# A nanobody against a DUF2119 domain, mutation by mutation

The starting design was a 113-residue nanobody lying across a largely helical patch of a DUF2119 domain-containing protein from Methanosarcinales. All structures here were modeled, and the effects on binding are estimates that no experiment has tested.

Target sequence: MFFKDFGSKVPSRLFVAGVHGNEEAATMPILELLAKDIKIISGRLILVSLSSADPYISTLDKAYYGSINGMKLLELVREYRPTIYLEVHSYEIRNHAKLIDPERKSKIGVPPFTELEEKILIGSVSPFIRTTEFNREDLCFTLELPIPHSEKALQVALDILRVIALSSSRNEIIGKLRIKYPEQISEAERNFYEFFNENTDVSFF

Starting nanobody: QVQLQESGGGLVQPGGSLRLSCAASGTTLATNSLGWYRQAPGKERELVASISLRGSTFYAESVEGRFTISRDNVKNTLYLQMNSLKPEDTAMYYCRDFTNNSWGQGTQVTVSS

The two are predicted to dock like this:
């Protein structure tokens, strides 16, 4: 299991790759590249890549959290209690249209992903882990890397991860991302608000 | 200082095979995540295959079933076995060490009749 631990105290930040075992080879390199030169001067950053070869189970299926990777993911979240939590996933380009479909919520019960540069997608994490393990004010973020990725797409993903890793709060992260992606961040916030009903305090994720 | 050197490219007919090699110095590939990228004329460099430090593999859909990534820890060398080559596989092929963020200089593969 790839594991890196930088800094100490709060905020506690947890970035996880290899959430599905078949994605380890596509997603772990992103965390390795981040770890190579990131310098954490406040708070804590934990980087993990999960490595089980379990059959694929979607995180939208509650059974995922009974798998080896799913149980390990819950253990990490409960141990480190991050207030900034990020999953790195990969998606096959042929599935792009499904992931950004405006009707995705009505079809499968979760919001569409929001597209940034180079077909990088962002969204929240599964409803199960988001609602059972995190407070409404915590940031829970999924980054989807297209496969095959271009080097340019990988650099976009790394830049986003650096912004999150070097920020101290949800509001700082959202503010920095909104400067570069104002319409996209507004869309993500609306989608997240609809998911958590009008009572949610989280502007997205 | 990490250095990566590709070899094994060349001209081959459609349906043929090549094996690319990436010899490393200044690092031990056995504990690194590694990949092969390719860049066709006028296109961006893109990932073709990768192997994690634990040995799990990824393949782009366009090459799955035809290409095999592997490493030889004794020779400290990464390989790409390319079978059933197609004209669209024509590109400059680069090895990358993700752990050290290092690139090789590339080897040309040309598939034409």
């Amino acid at each position: 299991m790839f594991f890196k631990d930088f800094g100490s105290k709060v905020p506690s930040r947890l970035f996880v790759a290899g959430v599905h075992g078949n994605e380890e080879a596509a997603t772990m390199p992103i965390l390795e590249l981040l770890a190579k030169d990131i310098k954490i001067i406040s708070g804590r950053l934990i980087l993990v890549s999960l490595s089980s070869a379990d059959p694929y189970i979607s995180t939208l299926d509650k059974a995922y959290y009974g798998s080896i990777n799913g149980m390990k993911l819950l253990e990490l979240v409960r141990e480190y209690r991050p207030t900034i939590y990020l999953e790195v996933h990969s998606y096959e380009i042929r599935n792009h249209a499904k992931l950004i479909d405006p009707e995705r919520k009505s079809k499968i019960g979760v919001p569409p992903f929001t597209e940034l540069e180079e077909k990088i997608l962002i969204g929240s994490v599964s409803p199960f882990i988001r609602t059972t393990e995190f407070n409404r004010e915590d940031l829970c973020f999924t980054l989807e890397l297209p496969i095959p990725h271009s080097e340019k797409a990988l650099q976009v993903a790394l830049d986003i991860l650096r912004v999150i890793a070097l920020s101290s709060s949800r509001n700082e992260i959202i503010g920095k991302l909104r400067i570069k992606y104002p319409e996209q961040i507004s869309e993500a916030e609306r989608n997240f608000y609809e998911f958590f009903n009008e009572n949610t305090d989280v502007s997205f994720f | 200082q990490v250095q990566l050197q590709e070899s094994g490219g060349g001209l081959v007919q459609p349906g043929g095979s090549l094996r690319l090699s990436c010899a490393a110095s200044g690092t031990t590939l056995a504990t690194n995540s590694l990949g092969w990228y390719r860049q066709a004329p006028g296109k961006e460099r893109e990932l073709v295959a990768s192997i994690s430090l634990r040995g799990s593999t990824f393949y782009a859909e366009s090459v799955e079933g035809r290409f095999t990534i592997s490493r030889d820890n004794v020779k400290n060398t990464l390989y790409l076995q390319m079978n059933s080559l197609k004209p669209e596989d024509t590109a400059m092929y680069y090895c990358r060490d993700f752990t050290n963020n290092s690139w090789g200089q590339g080897t040309q593969v040309t598939v034409s009749s």

Residues are numbered sequentially along each chain, without an antibody numbering scheme.

The nanobody's CDR2 covered the target's E24, A25, A26 and M28, while CDR1 and CDR3 met its P29, E32 and L33. The framework ran alongside the target loop around H149, where the binder's R45 and L47 made backbone-to-backbone hydrogen bonds with the target's E151 and H149, respectively.

## 1. S52Y and R96N

Making S52Y and R96N together lowered predicted binding. The binder's S52, in CDR2, had rested against the target's E24, and its R96, in CDR3, had formed a salt bridge with the target's E151. The variant had no reliable placement. Tyrosine may have crowded the interface, and asparagine lacks the charge for that bridge, but their effects could not be separated.

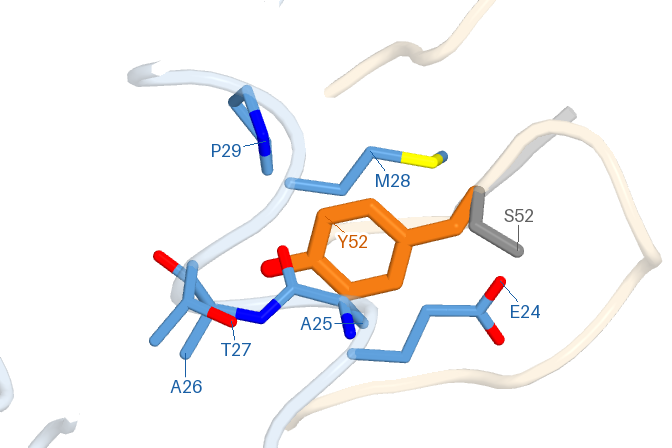
S52Y laid onto the earlier pose near the target's E24, A25 and M28, with the old side chain gray, the new one orange and target residues blue. Dashes in these pictures mark polar contacts in a single prediction; the discussion ignores those that don't recur across predictions.

## 2. F58A

With F58A in place, the nanobody was expected to bind less well. This CDR2 ring had covered the target's A25, A26 and I147, and the alanine variant could not be positioned with confidence. A lone methyl group probably left too much of that nonpolar patch uncovered.

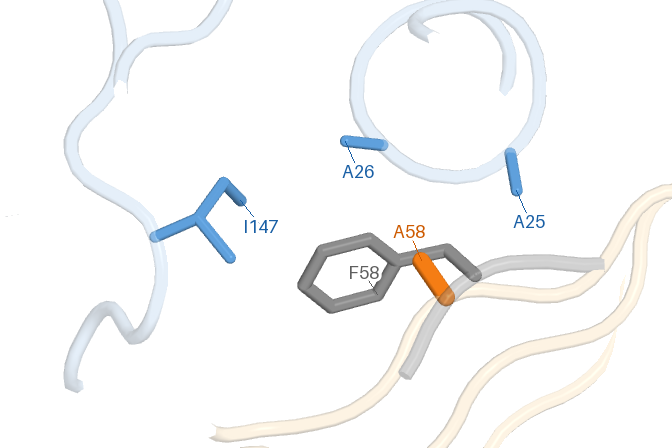
F58A beside the target's A25, A26 and I147.

## 3. S33D

The S33D variant was predicted to engage the target less strongly than the starting design. The binder's S33, in CDR1, had hydrogen-bonded to the target's E32. Although the new pose was uncertain, the likely difficulty was replacing a hydroxyl donor with a carboxylate that would repel the glutamate.

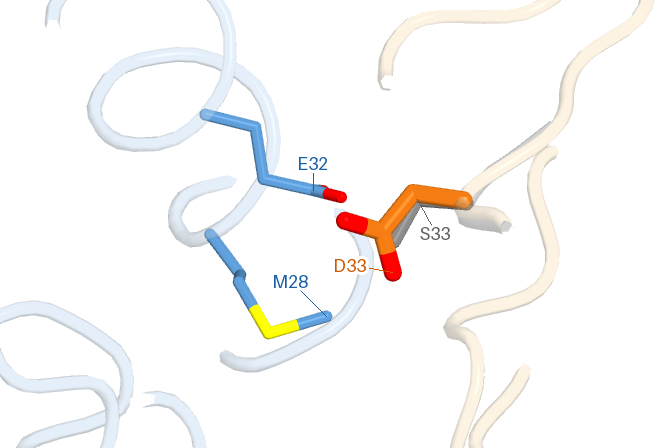
S33D laid onto the earlier pose near the target's M28 and E32.

## 4. F58N

Introducing F58N raised predicted binding, and this variant became the best design so far. Asparagine kept the ring's contact with the target's A25 but gave up A26 and I147. Elsewhere, the binder's E61 and W103 gained packing against the target's R94 and E151, respectively. The binder's Y37 and E44 lost packing on the target's H149 and K152, and its S56 lost a hydrogen bond to the target's E24.

These mixed changes did not clearly explain the gain. Asparagine may have allowed a small repositioning while still filling more space than alanine.

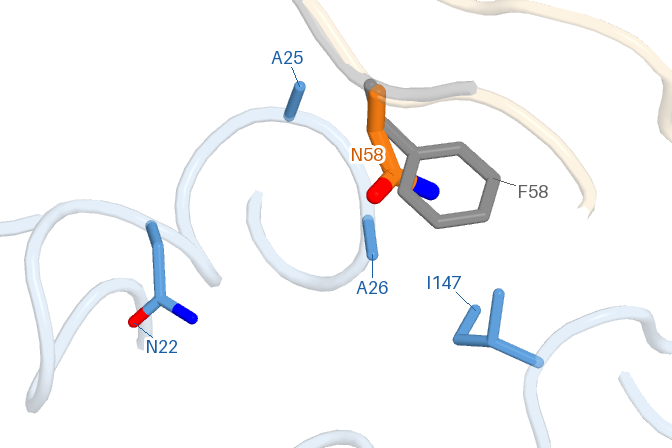
F58N beside the target's N22, A25, A26 and I147.

## 5. L53H and R54L

With L53H and R54L added to the F58N design, computed binding was far weaker. In CDR2, L53 had packed against the target's M28, while R54 by now formed a salt bridge with the target's E24 and a hydrogen bond to its S51. No dependable pose emerged. The pair put a polar ring at a greasy contact and a hydrocarbon at a charged one, and either could have been responsible.

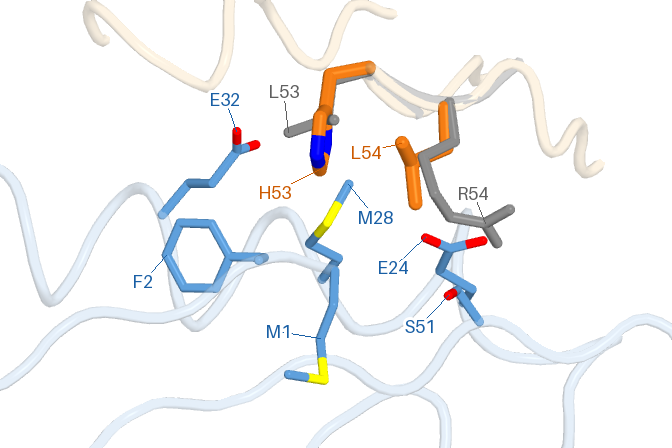
L53H and R54L laid onto the earlier pose near the target's E24, M28 and S51.

## 6. T57F

The T57F variant was modeled as binding much less strongly than the best design so far. This CDR2 threonine had only grazed the target's A25, and the variant's placement was unresolved. A bulky ring might have disturbed the loop, but so faint a contact did not account for the drop.

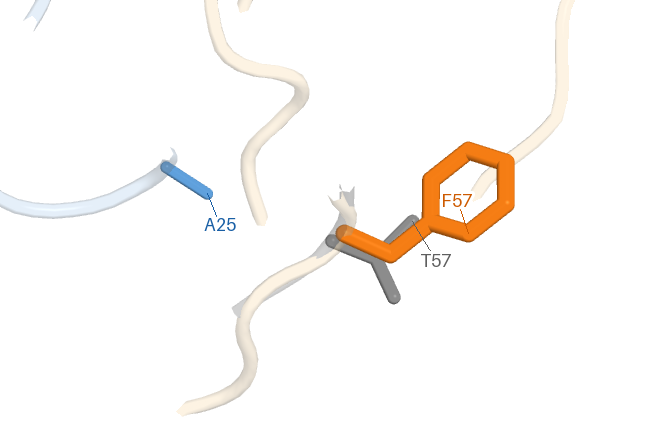
T57F laid onto the earlier pose near the target's A25.

## 7. T31S

Making T31S sent predicted binding sharply down. The binder's T31, in CDR1, had no persistent contact with the target, and the variant could not be placed reliably. The contacts offered no explanation, though the missing methyl group may have helped shape the loop.

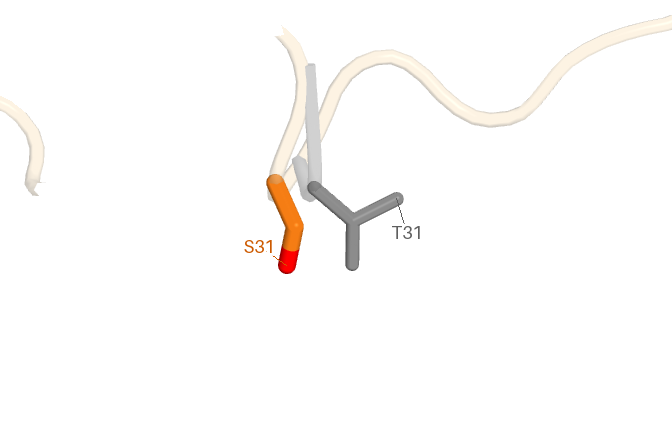
T31S laid onto the earlier pose, with no target residue close enough to be drawn.

## 8. T99E

With T99E in place, the nanobody was expected to bind far worse. T99, in CDR3, had hydrogen-bonded to the target's E32, and the variant's pose was uncertain. As with S33D, an acid replaced a hydroxyl facing this glutamate, suggesting both a lost donor and charge repulsion.

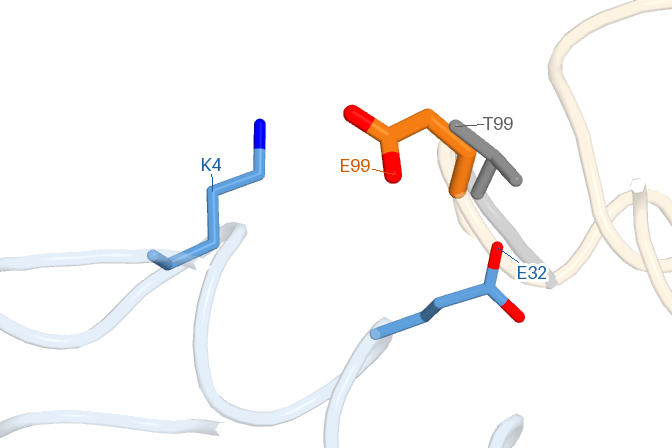
T99E near the target's K4 and E32.

## 9. T57K

The T57K variant had much lower predicted affinity than the best design so far. A long, charged side chain replaced the binder threonine that brushed the target's A25, and no trustworthy pose resulted. Lysine and phenylalanine share little except being larger than threonine, so either crowding or the loss of threonine itself was plausible.

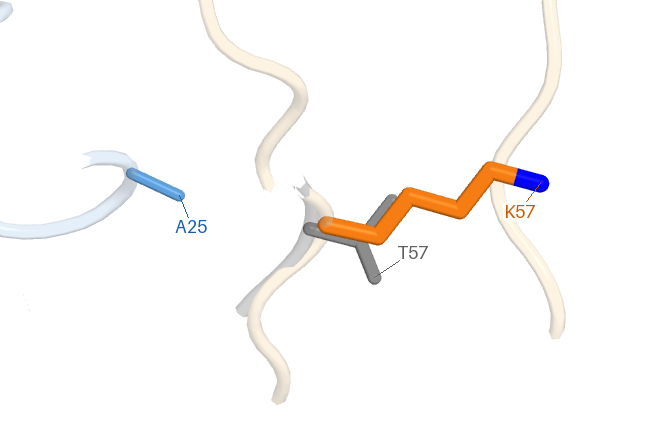
T57K laid onto the earlier pose near the target's A25.

## 10. T57S

Introducing T57S also cut predicted binding heavily and left the placement in doubt. Serine is smaller than threonine and keeps its hydroxyl, so bulk could not explain all the results at this binder position. Its marginal contact with the target's A25 seemed an unlikely cause too. Threonine's branched side chain, which favors an extended backbone, may instead have supported CDR2.

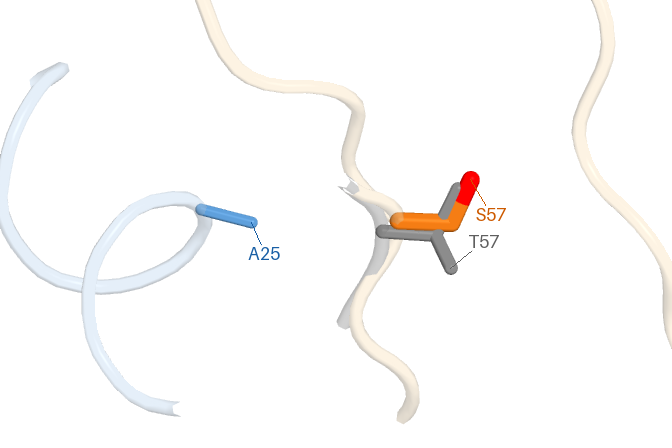
T57S laid onto the earlier pose near the target's A25.

## 11. S50I

With S50I in place, the nanobody was predicted to bind far better, and the mutation joined F58N in the best design so far. This CDR2 serine had hydrogen-bonded to the backbone of the target's A25, whereas isoleucine packed against both A25 and P29. Covering those nonpolar side chains was apparently worth more than the hydrogen bond.

The binder's Y37 regained its packing on the target's H149, and its S56 regained the hydrogen bond to the target's E24. In exchange, the binder's R54 lost its hydrogen bond to the target's S51, and its N58 and E61 lost packing on the target's A25 and R94, respectively.

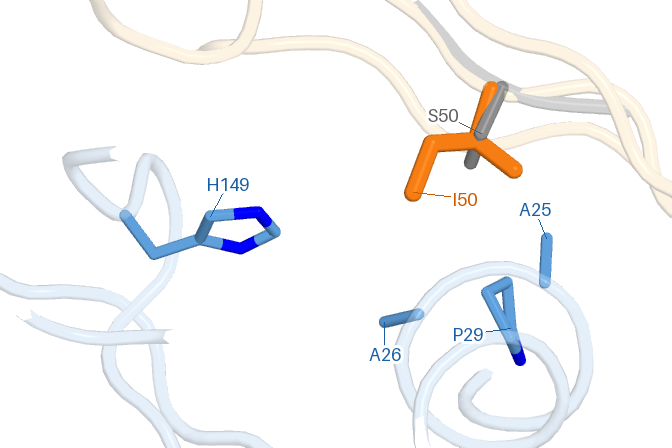
S50I among the target's A25, A26, P29 and H149.

## 12. N58F and N100E

The variant carrying N58F and N100E was computed to engage the target much more strongly than the best design so far, and both mutations were kept. The binder's N58 had been only skimming the target's A25, A26 and I147, while the restored ring packed on I147 and P148. In CDR3, E100 turned a glancing contact with the target's K36 into a salt bridge. The binder's R54 also recovered its hydrogen bond to the target's S51.

Both new side chains suited their partners, but neither could be credited alone. Since asparagine had earlier outperformed phenylalanine, the preference at position 58 may have depended on having isoleucine at 50.

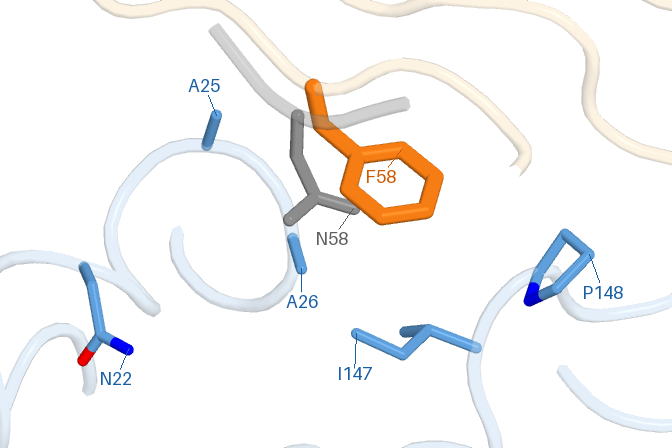
N58F beside the target's A25, A26, I147 and P148.

## 13. R54G and F98L

Making R54G and F98L together greatly reduced predicted binding, with no well-defined pose. The binder's R54 had lain against the target's E24, M28 and S51, with a salt bridge to E24 and a hydrogen bond to S51. F98, in CDR3, had covered the target's P29 and L33. Glycine removed the arginine side chain entirely and leucine offered less surface than the ring, so either loss might have mattered.

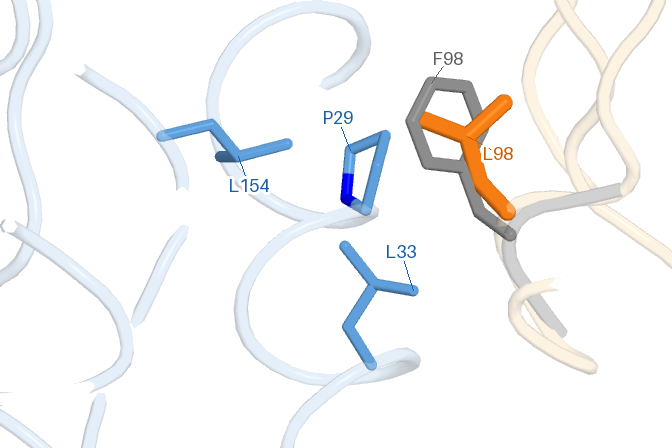
F98L laid onto the earlier pose near the target's P29, L33 and L154.

## 14. R96K

With R96K in place, expected binding was about the same, and the mutation was not carried forward. The binder's R96 now packed on the target's L33 instead of bridging to E151, and lysine made only a slight contact with L33. An unfavorable approach between the binder's E44 and the target's E118 also disappeared. These changes may have offset each other, or a long, basic side chain may simply have been enough.

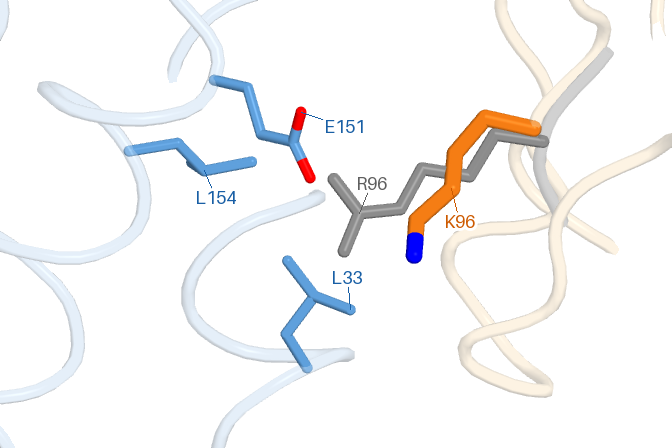
R96K near the target's L33, E151 and L154.

## 15. I50V and R96E

The variant with I50V and R96E was predicted to bind far less strongly than the best design so far and could not be placed with confidence. Valine shortened the binder side chain that had packed on the target's A25 and P29. Glutamate reversed the charge of the one that had rested on the target's L33, near the acidic E151. Poorer packing and repulsion were both plausible, and the pairing did not distinguish them.

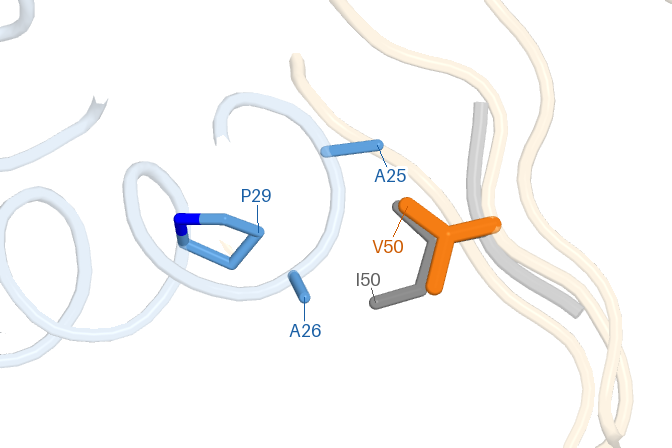
I50V laid onto the earlier pose near the target's A25, A26 and P29.

## 16. S56A and F98N

Introducing S56A and F98N lowered predicted binding steeply and left the pose unresolved. Alanine removed the CDR2 hydroxyl that had hydrogen-bonded to the target's E24. Asparagine put a small polar group where the CDR3 ring had covered the target's P29 and L33. Either change, or both, could have caused the loss.

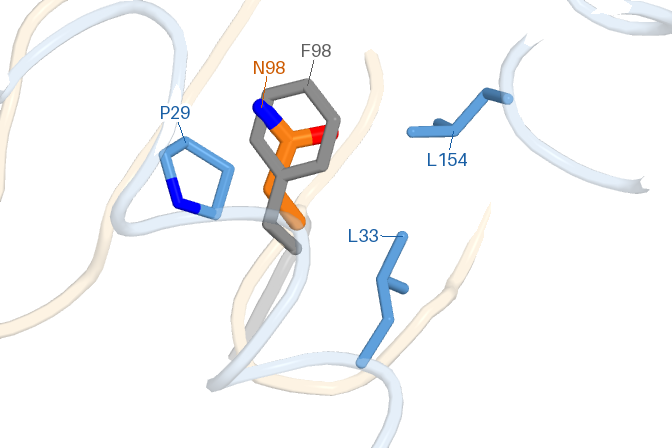
F98N laid onto the earlier pose near the target's P29, L33 and L154.

## What this target wants from a binder

The best design overall was variant 12, with a confidently modeled interface and far stronger predicted binding than the start. Because position 58 had returned to phenylalanine, its net mutations were S50I and N100E.

Final nanobody: QVQLQESGGGLVQPGGSLRLSCAASGTTLATNSLGWYRQAPGKERELVAIISLRGSTFYAESVEGRFTISRDNVKNTLYLQMNSLKPEDTAMYYCRDFTENSWGQGTQVTVSS

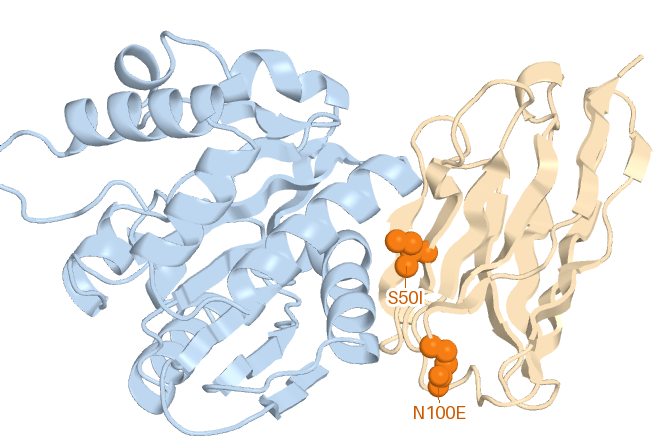
The final complex, with the target pale blue, the binder pale orange and side chains that differ from the start shown as orange spheres.

The predictions favored hydrophobic cover over the target's nonpolar surface, most clearly isoleucine at binder position 50 against the target's A25 and P29. The binder's L53 on the target's M28, F98 on its P29 and L33, and F58 on its I147 and P148 extended that cover. Positions 53 and 98 were changed only in pairs, and the preference at 58 appeared to depend on context.

Around this core, the predictions favored complementary polar groups: hydroxyls at binder positions 33 and 99 for the target's E32, R54 and S56 for its E24, and E100 for its K36, although mutations at 54, 56 and 100 were never isolated. Arginine and lysine served about equally at binder position 96. The framework's backbone pairing with the target's H149 and E151 persisted in the final design, as did the salt bridge from the binder's E61 to the target's R94.

The changes to avoid, by these predictions, were acids facing the target's E32, alanine at binder position 58, and replacement of the binder's T31 or T57, where even serine was costly although the threonines made little or no contact with the target.